# Fitting a minibinder to an ArsR family regulator

A tryptophan on a strand, with a second tryptophan in a loop, marks the binding site on this ArsR family transcriptional regulator from a Candidatus Bathyarchaeota archaeon.

Target sequence: MREYLLLIMSSITDDEVRWRILEILAEESRKKPSVWGVHRSTIQESLGIPEKNMDYNMVYLAQNGLVKLVQVQSSVWLWAKLTLLGMDVLENRSFYEERFPFVKAALLKERKNK

Starting minibinder, 93 residues: SAADRRLTPEEEKAFARVFETFLASSPATRRRMIRAARRLLASSPLSEETLRAIEAAVAAEGEEGEEGEEDEDAQIQRFAQLLYENVMQRRAQ

In silico complex, binder last:
């Protein structure tokens, strides 16, 4: 019973992963400013989800111009950081909910008061 | 395997040290570091000694004109790829 509930609670949507990545990047950048961004292992540890799930959603954010990656191969990246647009999405989220469905999902979750 | 693509903590520390020197360098110096790294890492592991050899090779070349207006992101990507390939090659041994 407990393991089943934990599995359900640990099941996270793509929208939630995308929002959480932006939050992690902002939090880590405030703690330790870096020109190259936040290391992959730090992001993976904070998310606690399968590597493939993280990578899929990181590509989404990069393709939409919200993050910039240091890629060492076409499918392998080691650092990520917010772009100016990515920072603005976090700071002015209601302005972006129409443009990015994952932002709308985050606002709806906040209104339900967790 | 996918797990073999991850850097160990020691490898991450070595990357960070080398990258800090690289990022603190001018664009011209970065181009020279990329050239030196390509040559030296083909036959040597990523280590403090190899980093010092890269720095020495860059100093010995002197300054060239500002050719190749490659942006910072492209230089970062190229240098990261060289370092990563070296780490993966060493693991295969």
């Amino acid at each position: 019973m407990r393991e089943y509930l934990l599995l359900i609670m640990s099941s996270i949507t793509d929208d939630e992963v995308r929002w959480r990545i932006l939050e992690i990047l902002a939090e880590e950048s405030r703690k330790k400013p870096s020109v190259w961004g936040v290391h992959r292992s730090t992001i993976q540890e904070s998310l606690g989800i399968p590597e493939k799930n993280m990578d899929y959603n990181m590509v989404y954010l990069a393709q939409n111009g919200l993050v910039k990656l240091v890629q060492v191969q076409s499918s392998v990246w080691l650092w990520a950081k917010l772009t100016l647009l990515g920072m603005d999405v976090l700071e002015n989220r209601s302005f972006y909910e129409e443009r990015f469905p994952f932002v709308k999902a985050a606002l709806l979750k906040e209104r339900k008061n967790k | 395997s996918a797990a073999d693509r991850r850097l160990t903590p020691e490898e991450e520390k070595a990357f960070a040290r080398v990258f800090e020197t690289f990022l603190a360098s001018s664009p011209a110096t970065r181009r020279r570091m990329i050239r030196a790294a390509r040559r030296l890492l083909a036959s040597s592991p990523l280590s403090e000694e190899t980093l010092r050899a890269i720095e020495a090779a860059v100093a010995a070349e002197g300054e060239e004109g500002e050719e190749g207006e490659e942006d910072e992101d492209a230089q970062i990507q190229r240098f990261a790829q060289l370092l990563y390939e070296n780490v993966m090659q060493r693991r295969a041994q």

Binder helix 1 lies against these tryptophans, target W79 and W36, while helix 4 follows the target strand from K68 to Q73. All structures and outcomes here are computed, with no experiment behind them. Each step makes replacements in the best binder so far, called the reference, and is judged against it.

## Helix 1 and the tryptophans

Problem: What does L23F do in helix 1?

Solution: The predicted effect is positive, and F23 enters the reference. Leucine touches target V35 and W36; the larger aromatic ring also reaches W79, plausibly linking the tryptophans. Binder E72 and D73 gain contact with target W36, although some contacts elsewhere lapse.

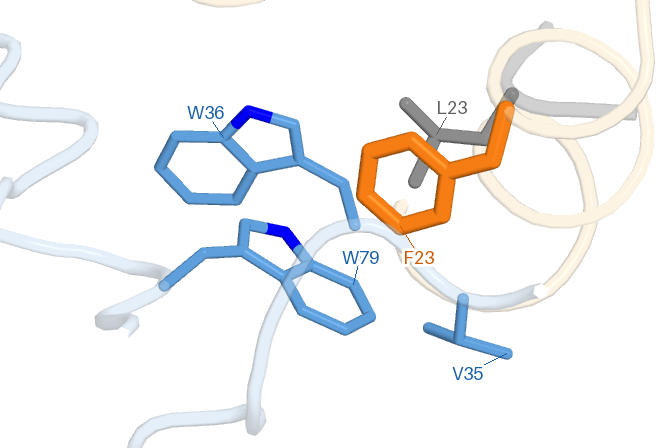
L23F beside target V35, W36 and W79, with the old side chain gray, the new one orange and target residues blue. These views use one predicted model apiece and draw its polar contacts as dashes; a bond that most other predictions lack is treated as absent in the text.

Problem: How does A14L/L51I, in helices 1 and 3, fare?

Solution: It comes out ahead in the prediction, and both replacements stay. Neither position has a lasting target contact before or after, so contacts do not explain the gain.

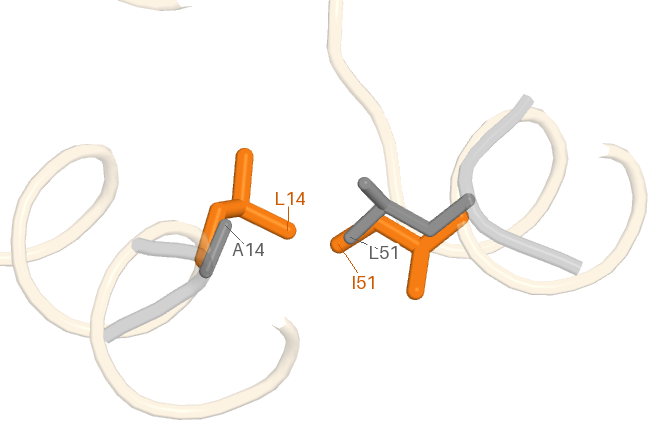
A14L/L51I, with no target residue near enough to draw.

Problem: What follows from adding a hydroxyl with F19Y?

Solution: A predicted loss follows, so F19 remains. Either ring rests against target W79, which suggests that a polar hydroxyl is unwelcome in this hydrophobic spot.

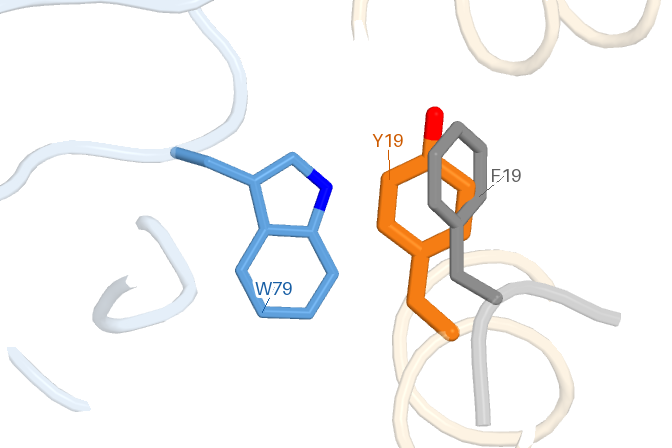
F19Y beside target W79.

## The target's strands and flanking loops

Problem: How does Q77F/Q81W in helix 4 compare with the reference?

Solution: It falls far behind in the prediction and is dropped. In the reference, binder Q77 hydrogen-bonds to the backbone of target Q71, and binder Q81 grazes target Q71 and V72. The variant cannot be placed reliably. Phenylalanine cannot make that bond, and either ring may crowd the strand.

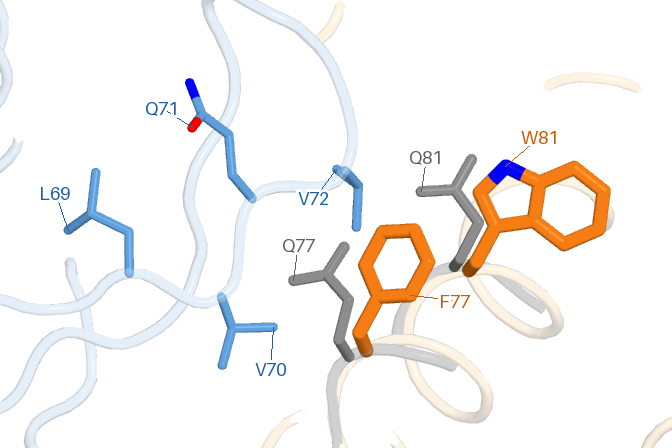
Q77F/Q81W laid onto the earlier pose, beside target L69, V70, Q71 and V72.

Problem: What is the effect of R5E/A16V/F19M/S47T, spread over helix 1 and the loops?

Solution: The set is predicted to boost binding and becomes the reference. Where binder R5 only brushes the target, E5 hydrogen-bonds to target S75. V16 adds packing against target H39 and W79 that alanine lacks, M19 preserves the W79 contact, and position 47 stays uninvolved. Binder E12 also gains a hydrogen bond to target H39, while binder I76 leaves target V70. No single replacement can take the credit.

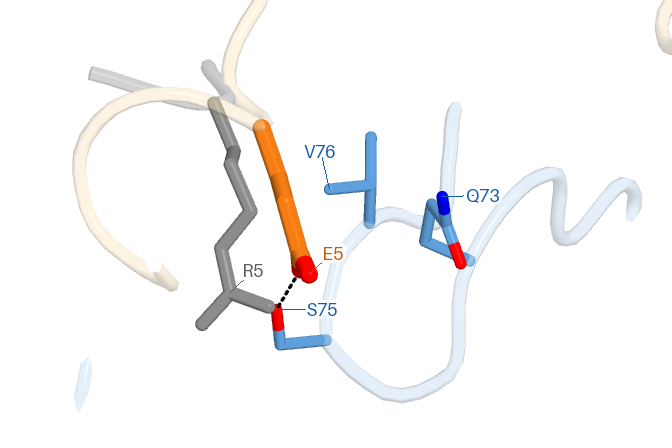
R5E beside target Q73, S75 and V76.

## The face of helix 4

Problem: Does E72Q/A80F help or hurt?

Solution: The predicted effect is negative, and neither is kept. Position 72 touches target W36 either way. A80 skims target V70 and V72, whereas F80 presses on both, plus Q71, L78 and W79. However, binder E5 and E12 lose their hydrogen bonds, so the added bulk may shift the binder.

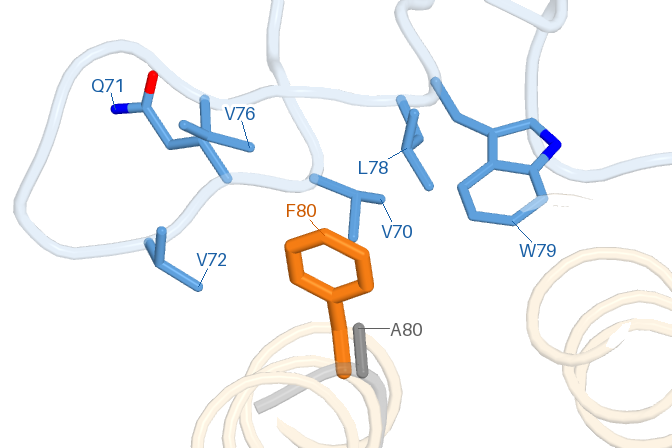
A80F among target V70, Q71, V72, V76, L78 and W79.

Problem: What happens when I76R introduces a charge?

Solution: The predicted loss is large, and I76 stays. Arginine, like isoleucine, lies against target W36, but binder E72 and D73 lose their hold on that tryptophan, including D73's hydrogen bond. A long, charged side chain probably disrupts this cluster.

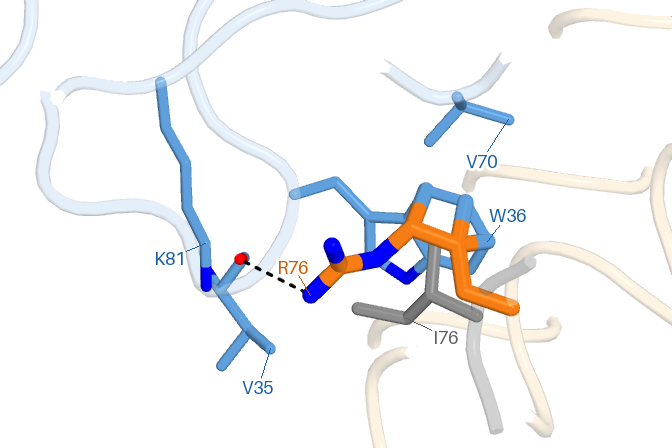
I76R beside target V35, W36, V70 and K81.

Problem: Where does T21I/I76V land?

Solution: This step brings a predicted gain and is carried forward. Valine keeps the contact with target W36 using a smaller nonpolar side chain, and position 21 in helix 1 has no stable target partner in either form. The unchanged contacts leave the cause open.

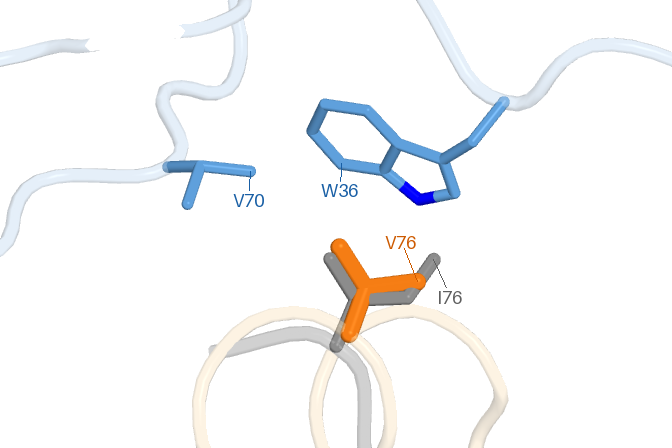
I76V beside target W36 and V70.

## Helix 1 and the loop before it

Problem: What does E12Y/F23D do?

Solution: It is predicted to diminish binding sharply and is discarded. Y12 touches target H39 and W79 but lacks E12's hydrogen bond to H39. D23 still meets target V35 and W36 but no longer reaches W79, and binder V16 loses its packing. A carboxylate is probably costly on this hydrophobic patch, though either replacement could contribute.

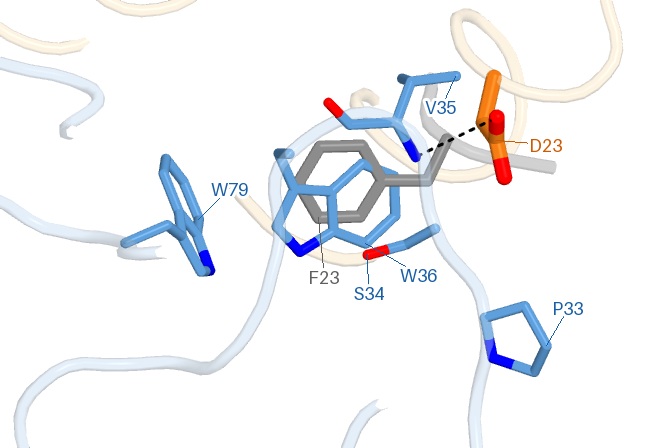
F23D beside target P33, S34, V35, W36 and W79.

Problem: How does the design respond to E5R/R6A in the loop?

Solution: It comes out behind in the prediction, and the reference stands. R5 only brushes target Q73 and V76, giving up the hydrogen bond to S75, while A6 forfeits R6's salt bridge with target E51. Both polar links may matter.

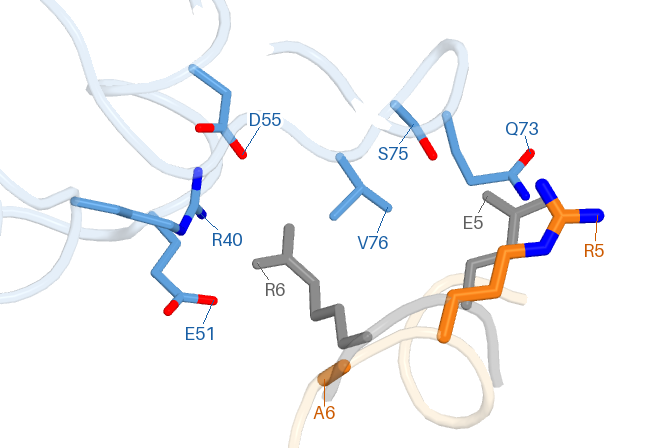
E5R/R6A with nearby target residues, including E51, Q73, S75 and V76.

## Both helices along the strands

Problem: What results from F15S/Q77H?

Solution: The result is a predicted loss, so the pair is set aside. H77 keeps glutamine's bond to the target Q71 backbone and adds contact with V70. Small, polar S15 gives up F15's packing on target L78 and W79, and binder L7 also leaves L78. That missing hydrophobic cover seems the likelier cause.

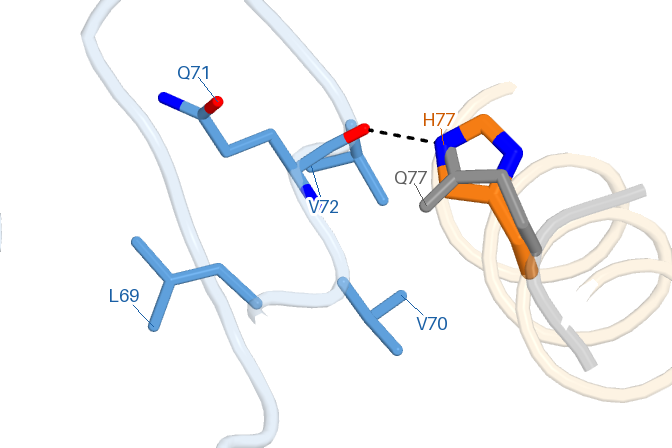
Q77H beside target L69, V70, Q71 and V72.

Problem: How does E12R/D73F/Q77E/Y84F turn out?

Solution: Its predicted effect is strongly negative, and nothing is retained. F73 lies along target K68, L69 and V70, without D73's hydrogen bond to target W36 or salt bridge with target K81. R12 hydrogen-bonds to target S41 and T42 instead of H39, and binder V16 loses its packing. E77 and F84 keep their predecessors' contacts and add others, so suspicion falls mainly on positions 12 and 73.

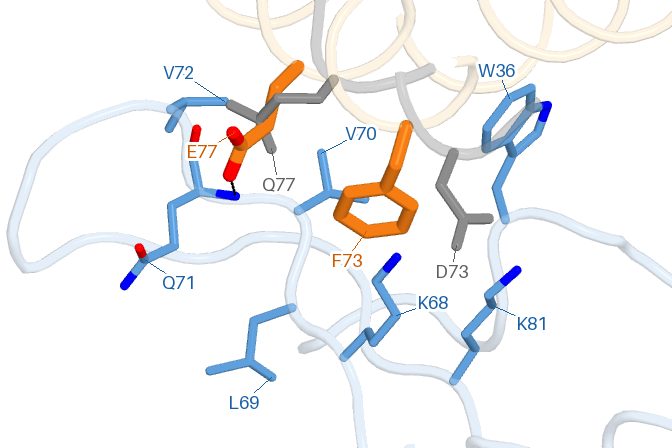
D73F/Q77E beside target W36, K68 through V72, and K81.

Problem: What does A80E do on its own?

Solution: It causes a large predicted loss, and alanine stays. No dependable bound arrangement emerges. Since A80 sits just off target V70 and V72, glutamate probably forces bulk and charge into a tight, nonpolar space.

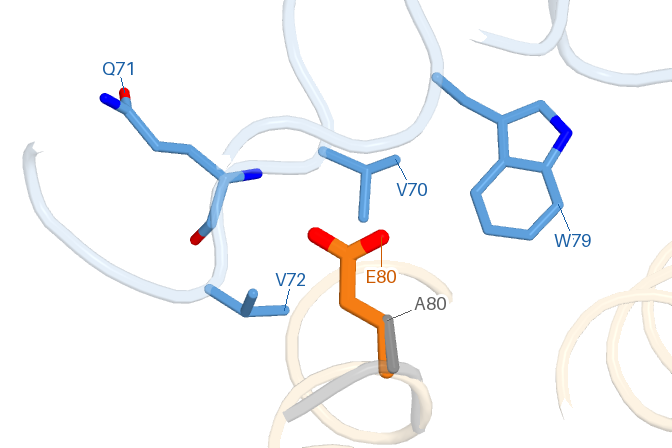
A80E laid onto the earlier pose, beside target V70, Q71, V72 and W79.

Problem: And what of Q81A, next door?

Solution: It is predicted to diminish binding, so Q81 remains. In this reference, glutamine hydrogen-bonds to the backbone of target V72. Alanine merely grazes that residue, and the missing bond is the likely cost.

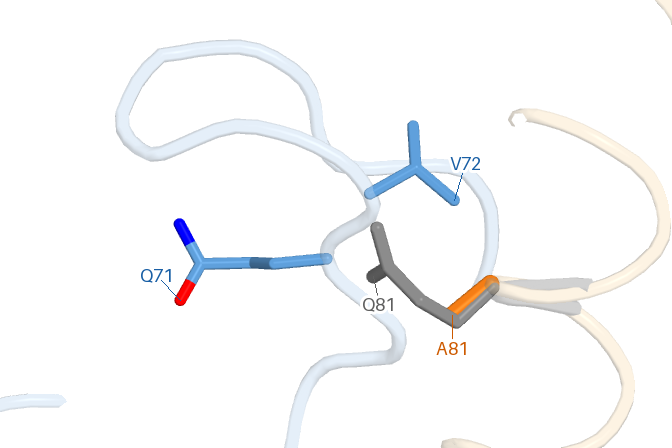
Q81A beside target Q71 and V72.

Problem: How does F23L/L46I/V76I/A80L compare?

Solution: It comes out far behind in the prediction and is not adopted. Its placement is too uncertain to read contacts from. F23L and V76I restore earlier residues facing target W36, and L46I alters a loop position with no lasting target contact. Losing F23's reach to target W79 and crowding at position 80 are plausible causes, but neither is isolated here.

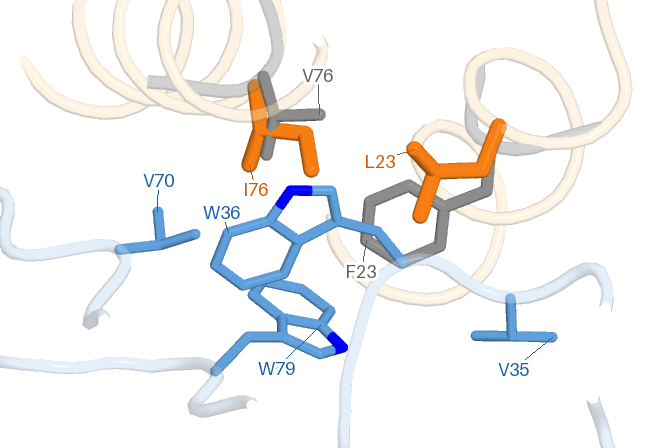
F23L/V76I laid onto the earlier pose, beside target V35, W36, V70 and W79.

Problem: What is the outcome of E5R/F15I?

Solution: The predicted effect is negative, leaving the reference unchanged. R5 hydrogen-bonds to target Q73 in place of S75. I15 still touches target W79 but, unlike phenylalanine, misses L78, hinting that reach matters as well as hydrophobicity. Either replacement could be responsible.

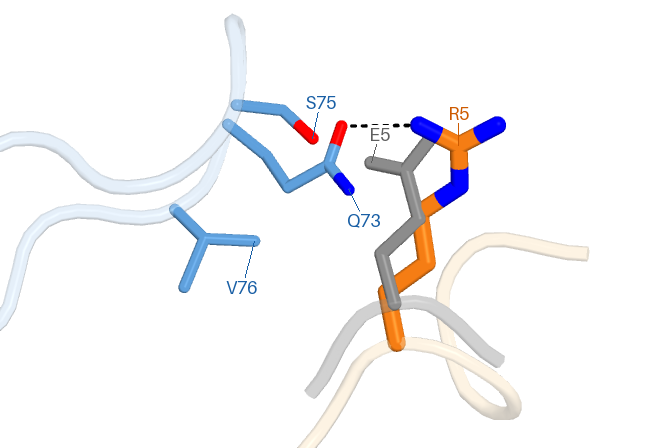
E5R beside target Q73, S75 and V76.

## The whole interface

The best design carries R5E/A14L/A16V/F19M/T21I/L23F/S47T/L51I/I76V. It comes out far ahead of the start in the prediction, with a confidently modelled interface.

Final sequence: SAADERLTPEEEKLFVRVMEIFFASSPATRRRMIRAARRLLASSPLTEETIRAIEAAVAAEGEEGEEGEEDEDAQVQRFAQLLYENVMQRRAQ

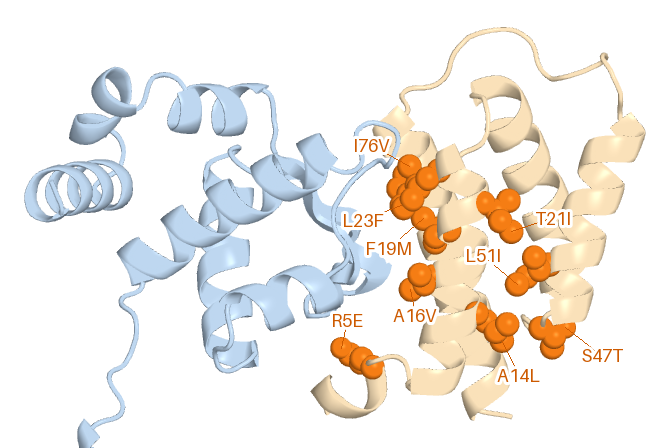
The final complex, with the target pale blue, the binder pale orange and side chains that differ from the start as orange spheres.

The predictions favor a hydrophobic face on binder helix 1: F23 spanning target W36 and W79, F15 covering target L78 and W79, and nonpolar residues such as V16 and M19 alongside. On helix 4, they favor a compact nonpolar residue at 76, alanine at 80, and glutamines at 77 and 81 that hydrogen-bond to the target's strand backbone.

The favored polar links run from binder E5 to target S75, R6 to target E51, E12 to target H39, and D73 to target W36 and K81, though each is tested only in combination. The predictions argue against a hydroxyl at binder position 19 and charge at 76 or 80. Less directly, they also discourage charge at 23 and bulky hydrophobic residues at 77, 80 and 81.